Target, the phage virion morphogenesis protein from Persicobacteraceae: MRDFIQNIKALQDYINTEALDDIGDEAVSHYKKSFRDEAFSDKSEKDMPWQEVKRRQGNKRKKRAANTRKILTGDTGDLGRSIDYRKENRAVIITNPKIYAKVHNEGGKAGKTEFTMPKRQFIGPSLILNRKLKSRLTRNFKRILK

Starting minibinder: EEEEEVEELEEEVEEEVEELEEEGPPDFNKGAKSSSSSSSSSIKIGLLSQIYRLLAIIIYKKIKAKKLSLKDRYELYKELYLFKEKYKKELNQ

Structure prediction before any mutation:
């Protein structure tokens, strides 16, 4: 029984030192997955698919990287790779600092043009992520309480 | 005499933790309650209050699954009470 009380103290240490990093790592992985799926996952996997792009449609006589590369990846894939997290006292902030991240995530006007960027969400509230976070934390808590 | 004190603590803590279970699973997106106003390029998640809430429920279920001496039950319910209080403190932040 004293072992169980000691394990409870170890849980406090886990919360103070590791739990927010586990949340950050899981969330970043979940949001980056949107770029592989070309879809955001909220209530179920890939339930918010992204609009197709013209460069990948139709008869393609040239085999260029732009004709086959994934949506929102450019040649470098920089937008997806820029997703990261930082810790605050009581939570984790998931961010993408790129200038055009917001207009892609929400859709809307791009700069001064009348062009309207389609919404291709990759960051936002997600029930699937909430389940992943609960599962990851529960496994770690149970491992420590043993 | 100590048995009455232990039972009183246990009843108080059990009632409070059962209320947490009735509220449903932890919502790690809850820190974004007003964050629908937050930029589409960021989101706040993983509130410490929700971590403590999940932890209190897990500890409670472990205590209920064990056969424990009076002394051990008292010590464990005291620890559980402290985690539930941390949940309340974080919730008010």
């Amino acid at each position: 029984m004293r072992d169980f009380i000691q394990n409870i103290k170890a849980l406090q240490d886990y919360i103070n030192t590791e739990a927010l990093d586990d949340i950050g790592d899981e969330a970043v992985s979940h949001y980056k997955k949107s770029f592989r799926d070309e879809a955001f996952s909220d209530k179920s996997e890939k339930d918010m698919p992204w609009q197709e792009v013209k460069r990948r449609q139709g008869n393609k006589r040239k085999k260029r990287a732009a004709n086959t590369r994934k949506i929102l990846t450019g040649d470098t894939g920089d937008l997806g790779r820029s997703i990261d997290y930082r810790k605050e006292n009581r939570a984790v902030i998931i961010t993408n600092p790129k200038i055009y991240a917001k207009v892609h995530n929400e859709g809307g006007k791009a700069g001064k043009t009348e062009f309207t960027m389609p919404k291709r969400q990759f960051i936002g509230p997600s029930l699937i992520l909430n389940r992943k976070l609960k599962s990851r934390l529960t496994r770690n808590f149970k491992r420590i309480l043993k | 005499e100590e048995e009455e004190e232990v039972e009183e603590l246990e009843e108080e803590v059990e009632e409070e933790v059962e209320e947490l279970e009735e509220e449903g699973p932890p919502d790690f997106n809850k820190g974004a309650k007003s964050s629908s106003s937050s930029s589409s390029s960021s989101i706040k998640i993983g509130l410490l209050s929700q971590i403590y809430r999940l932890l209190a429920i897990i500890i409670y279920k472990k205590i209920k699954a064990k056969k424990l001496s009076l002394k051990d039950r008292y010590e464990l319910y005291k620890e559980l009470y402290l985690f539930k209080e941390k949940y309340k403190k974080e919730l008010n932040q």

All structures and effects on binding described here came from a prediction model, and none was measured in the laboratory.

## Trial 1

The binder mutations N29Q+S38A+I45V ranked better and were carried forward. In its loop, Q29 kept the hydrogen bond to the backbone of target S126 and added one to Y31, plausibly through its longer reach. V45 preserved the strand's backbone pairing with target V92 but lost side-chain contact with I23 and I94, while position 38 made no lasting contact. No single mutation could be credited.

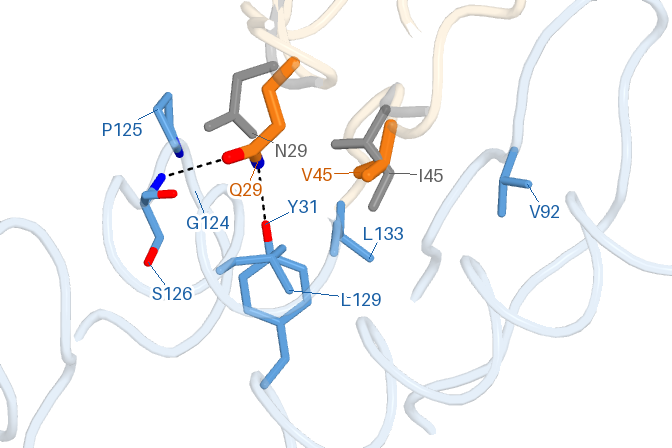
I45V and N29Q near target Y31, V92 and S126, with old side chains gray, new ones orange and target residues blue. Throughout, dashed lines are the polar contacts of just the one model drawn; the description keeps to bonds found in a majority of the models.

## Trial 2

P26I+K44M+L55G+L76A was predicted to stabilize the complex and became the running best. I26 retained the backbone hydrogen bond to target N130 but left K134, and M44 lay against target A91 and I93 without lysine's charge. Both helix mutations shed contacts: G55 only grazed target L11 and F141, and A76 kept just F4. The smaller residues may have let the helices settle differently, since binder I51 reached L137, I59 reached L11, and Y52 moved its hydrogen bond from Q12 to N16.

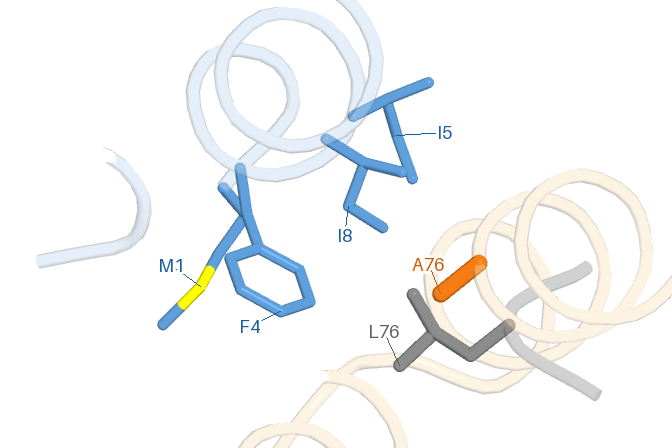
L76A beside target M1, F4, I5 and I8.

## Trial 3

I51V+L68F+E75W ranked level with the running best and was not kept. The shorter V51 lost target I23, while the loop's F68 added target F4 to its M1 contact. Despite its size, W75 only brushed M1 and I5. Gains and losses may have cancelled.

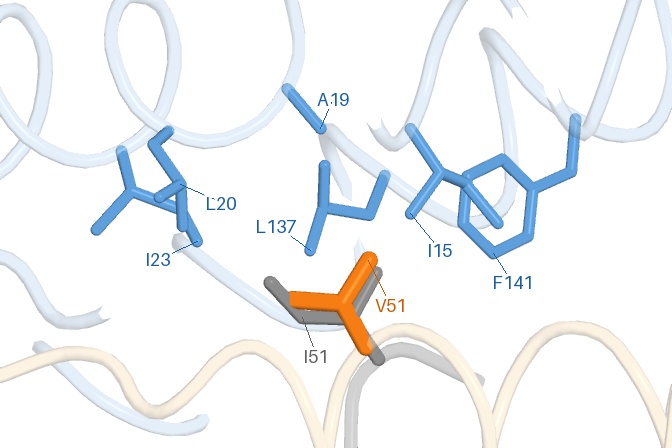
I51V among target I15, I23 and L137.

## Trial 4

With M44Y+E75G+F83N, predicted affinity held steady, and the running best stayed. On the strand, Y44 traded target A91 for a hydrogen bond to E88. In the last helix, G75 and N83 gave up most of their contact with target I5, L11, Q12 and I15, apparently at little net cost.

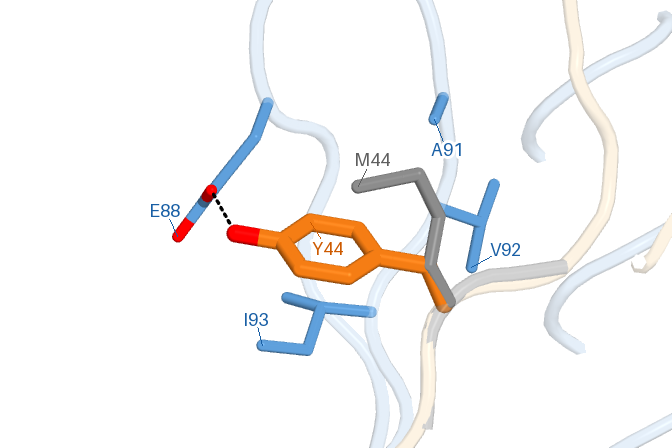
M44Y near target E88, A91 and I93.

## Trial 5

I43T+A76V+F83L made no appreciable difference to the ranking and was dropped. T43, branched like isoleucine, preserved the backbone pairing with target I94 and its neighbouring contacts except P125. V76 added target I5 and I8, whereas L83 retained only Q12.

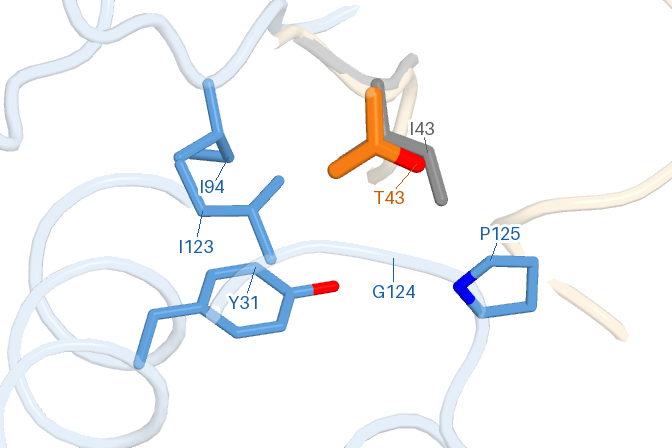
I43T with target Y31, I94, I123 and P125.

## Trial 6

The double reversion V45I+A76L was expected to leave affinity unchanged and was not adopted. I45 recovered target I23, and L76 recovered M1 and I5, but nearby binder residues I63, L68 and E75 lost contacts. The earlier gains therefore probably did not hinge on the smaller residues at 45 and 76.

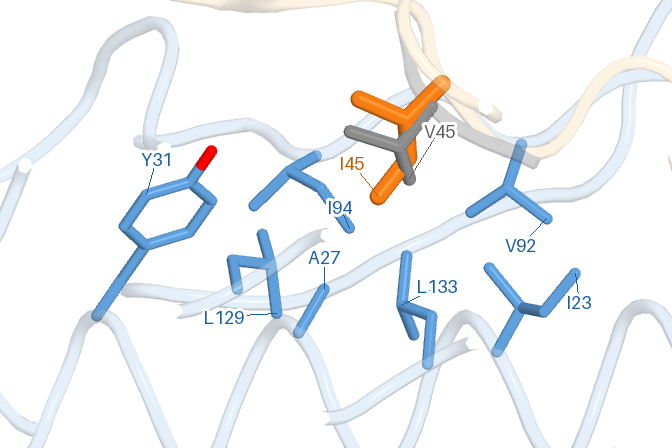
V45I near target I23, V92 and I94.

## Trial 7

I43W+Q93Y ranked about the same, so nothing was carried forward. W43 kept the pairing with target I94, though not the side-chain contact, and formed hydrogen bonds to Y31 and the G124 backbone. Binder Y93 rested against target R90 as glutamine had. Position 43 seemed to accept very different sizes while its backbone stayed paired.

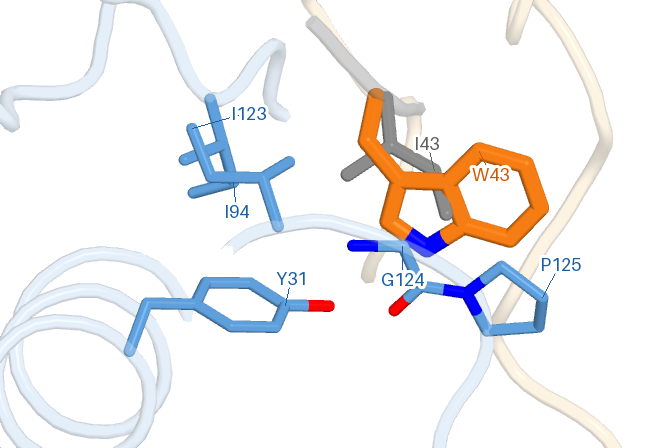
W43, from the I43W mutation, beside target Y31, I94 and G124.

## Trial 8

For I51L+K66Y the prediction showed no net change, and the running best stood. L51 spread further across the target's hydrophobic helical surface, adding A19, L20 and F141. Y66 reproduced lysine's contacts with target F4 and the K146 backbone. Losses elsewhere, including binder K62 against target L145, may have offset the broader packing.

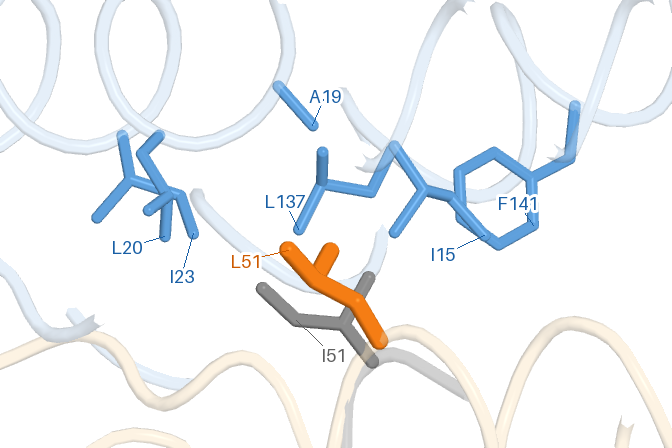
I51L among target I15, A19, L20, I23, L137 and F141.

## Trial 9

I51N+L54W+D72I was predicted to destabilize the complex severely and was discarded. Polar N51 lost target I23 and L137, keeping I15 and touching F141. Bulky W54 added a hydrogen bond to target T138, and I72 stayed against M1. The binder shifted, and its F28 lost the backbone hydrogen bond to N130 along with contact with L133 and K134. An amide in a hydrophobic patch, crowding by tryptophan, or both could have been responsible.

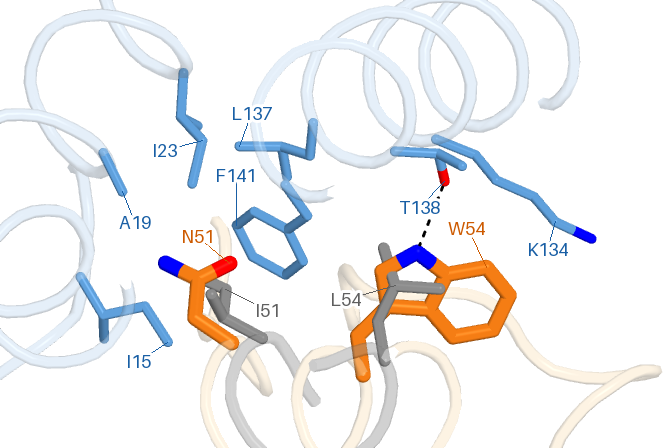
I51N and L54W facing target I15, I23, L137, T138 and F141.

## Trial 10

I26A+S40E+Y52F+L54A was expected to reduce affinity and was set aside. A26 still hydrogen-bonded to target N130, while E40 exchanged K102 and E106 for P97 and a salt bridge with R86. Lacking a hydroxyl, F52 lost the hydrogen bond to target N16, and A54 left K134 and scarcely reached F141. These losses on the binder's helix were plausible causes, though neither was isolated.

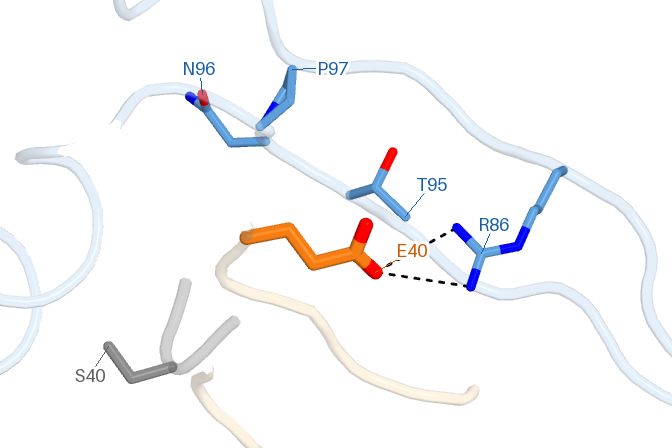
S40E near target R86 and P97, with the old binder laid onto the new pose.

## Trial 11

L68M+E90M+Q93W left the ranking where it was and was not retained. M68 added target F4, and binder W93 stayed against target R90. Binder M90 lost the salt bridge to that arginine and found no steady partner, suggesting that the charge pair was dispensable in this combination.

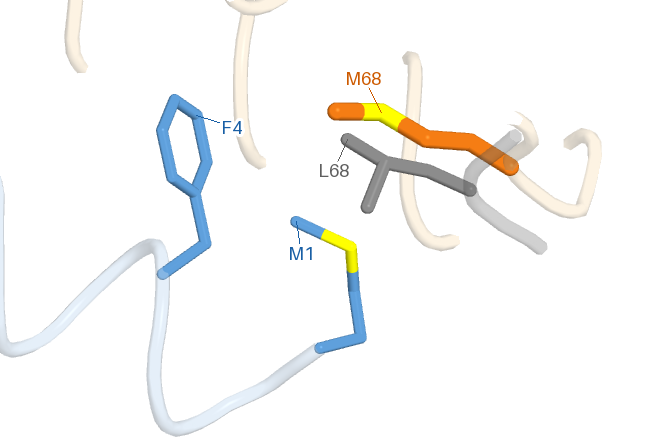
L68M beside target M1 and F4.

## Trial 12

S42Y+I58H+A76H was predicted to be neutral and did not replace the running best. On the strand, Y42 extended from target T95 to I93. H58 kept isoleucine's partners, target T138 and F141, and H76 added I5. Both helix sites appeared to tolerate a more polar ring.

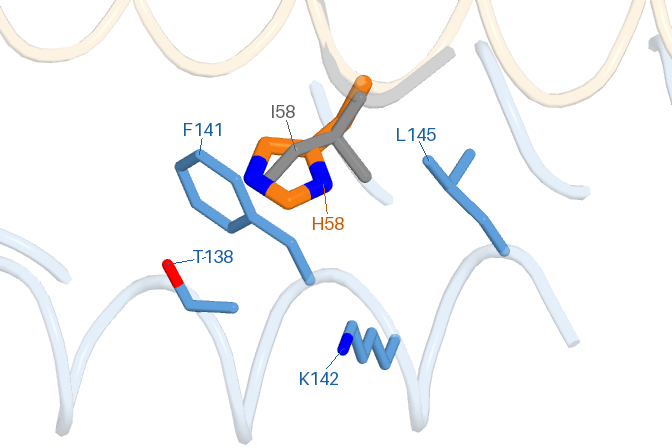
I58H against target T138 and F141.

## Trial 13

Modelled affinity hardly moved with S37Q+S40Q+S41T+K66V, which was not kept. Q37 made no lasting contact, and Q40 turned from target K102 and E106 toward R86, T95 and P97. T41 hydrogen-bonded to the backbones of target N96 and K102, while the short V66 lost F4 and K146. Position 40 had moved similarly in trial 10, so that move alone probably did not explain the earlier decline.

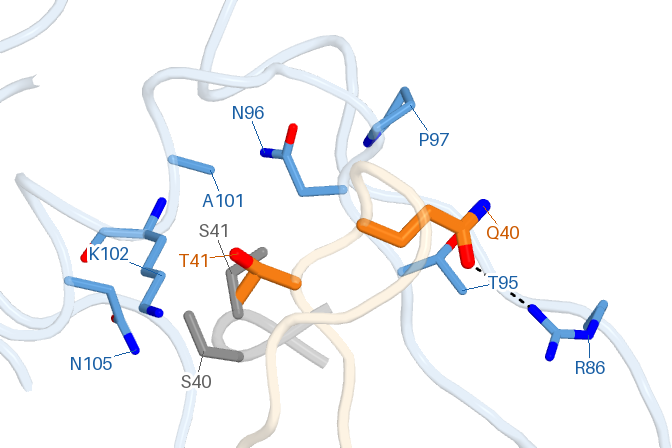
S41T and S40Q near target R86, N96, P97 and K102.

## Trial 14

S40P+S41G+L47F+E79A tied with the running best, which remained in place. P40 stayed against target K102 but had no hydroxyl to offer E106, and G41 touched the target only lightly, as serine had. In the loop, F47 gained target A91, while A79 kept I8 and lost I5.

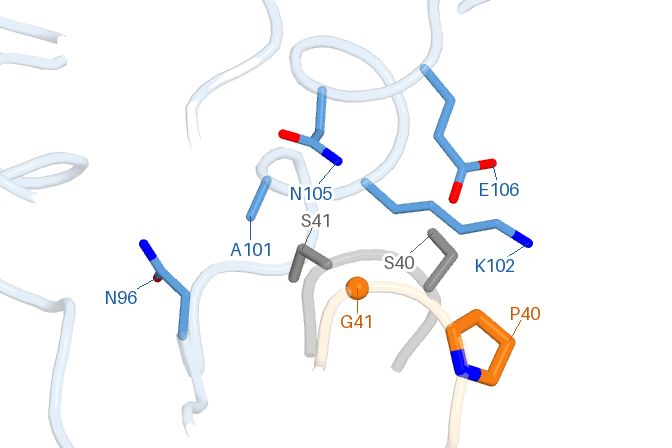
S41G and S40P near target N96, K102 and E106.

## Trial 15

I51L+L91K was expected to enhance affinity and became the running best. L51 added target A19 and F141 to I15, I23 and L137, and binder D72 gained a hydrogen bond to the M1 backbone. Binder position 91, in the last helix, had no steady target contact before or after. Leucine's shape may have suited the patch, but I51L had brought no gain alongside K66Y, so the contacts did not fully explain the result.

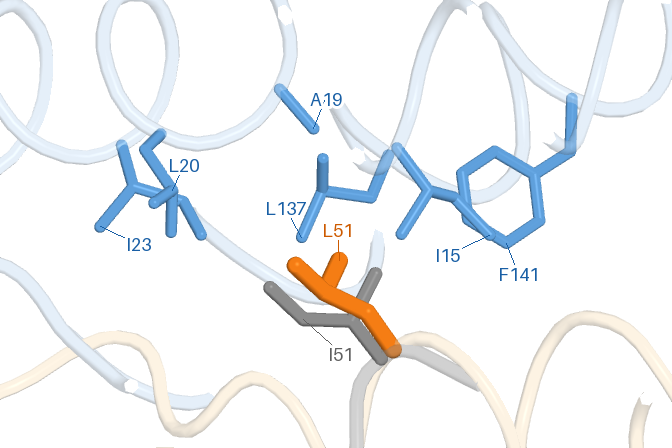
I51L between target I15, A19, I23, L137 and F141.

## Trial 16

S41G+L47S ranked no better or worse and was left behind. G41 lost the backbone pairing that serine made with target N96 in the running best, and S47 only skimmed L20, R90 and A91. Binder G46 gained a backbone hydrogen bond to target V92, perhaps compensating at the strand's other end.

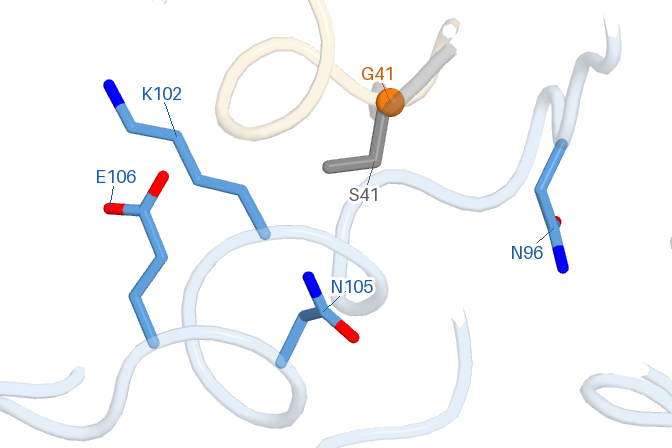
S41G near target N96 and K102.

## Trial 17

The predicted stability of the complex was unchanged by L47S+K62I+E75D, so these were not kept. S47 again made only glancing contact, and binder G46 again paired with target V92. I62 met target F4 and L145 as lysine had, presumably with its hydrocarbon stem, and D75 retained I5.

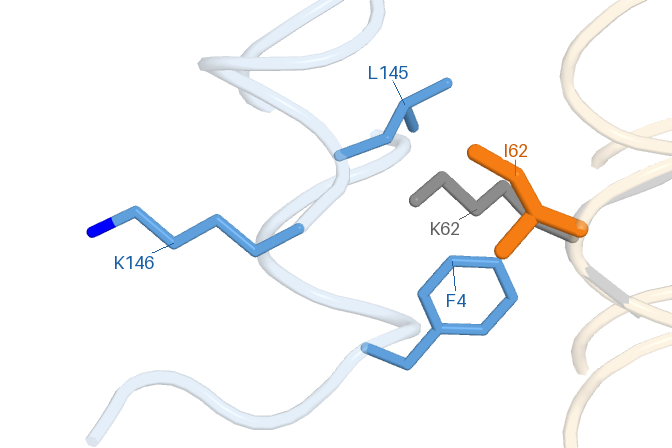
K62I beside target F4 and L145.

## Trial 18

M44W+V45L ranked alongside the running best and was not adopted. W44 covered the same target residues, A91 and I93, while L45 kept the backbone pairing with V92 and side-chain contact with I94. Binder Q29 lost its hydrogen bond to Y31 and L51 lost F141, so neither contact appeared essential.

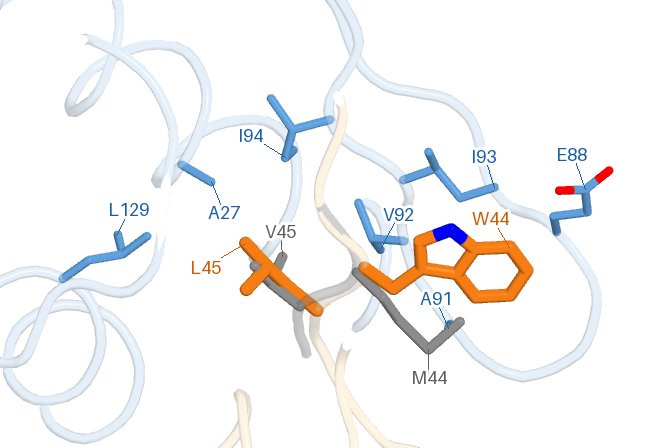
V45L and M44W along target A91, V92, I93 and I94.

## Final design

The overall best came from trial 15 and carried P26I+N29Q+S38A+K44M+I45V+I51L+L55G+L76A+L91K. It ranked far better than the start, with a confidently predicted interface.

Final sequence: EEEEEVEELEEEVEEEVEELEEEGPIDFQKGAKSSSSASSSSIMVGLLSQLYRLGAIIIYKKIKAKKLSLKDRYEAYKELYLFKEKYKKEKNQ

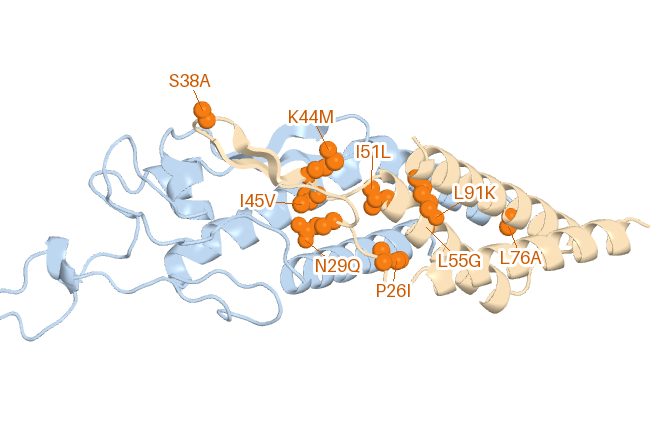
The final complex, with the target pale blue, the binder pale orange and side chains that differ from the start as orange spheres.

The predictions favored a binder strand at 41–45 paired with the backbone of target V92, I94 and N96, with considerable freedom in its side chains. They also favored a loop whose backbone at 26 and 28 hydrogen-bonded to target N130, with F28 against L133, K134 and L137, and Q29 reaching S126.

On the binder's central helix, the preferred arrangement was an aliphatic residue at 51 against target I15, L137 and, where it could reach, I23, together with tyrosine at 52 for N16 and leucine at 54 for F141. Small residues sufficed at 55 and 76. Binder positions 62–83 covered the target's N-terminal helix and accepted varied substitutions, and added bulk there brought no predicted gain.

The changes to avoid, with the caveat that none was tested alone, were a polar residue at 51, a much larger or smaller one at 54, and loss of the hydroxyl at 52.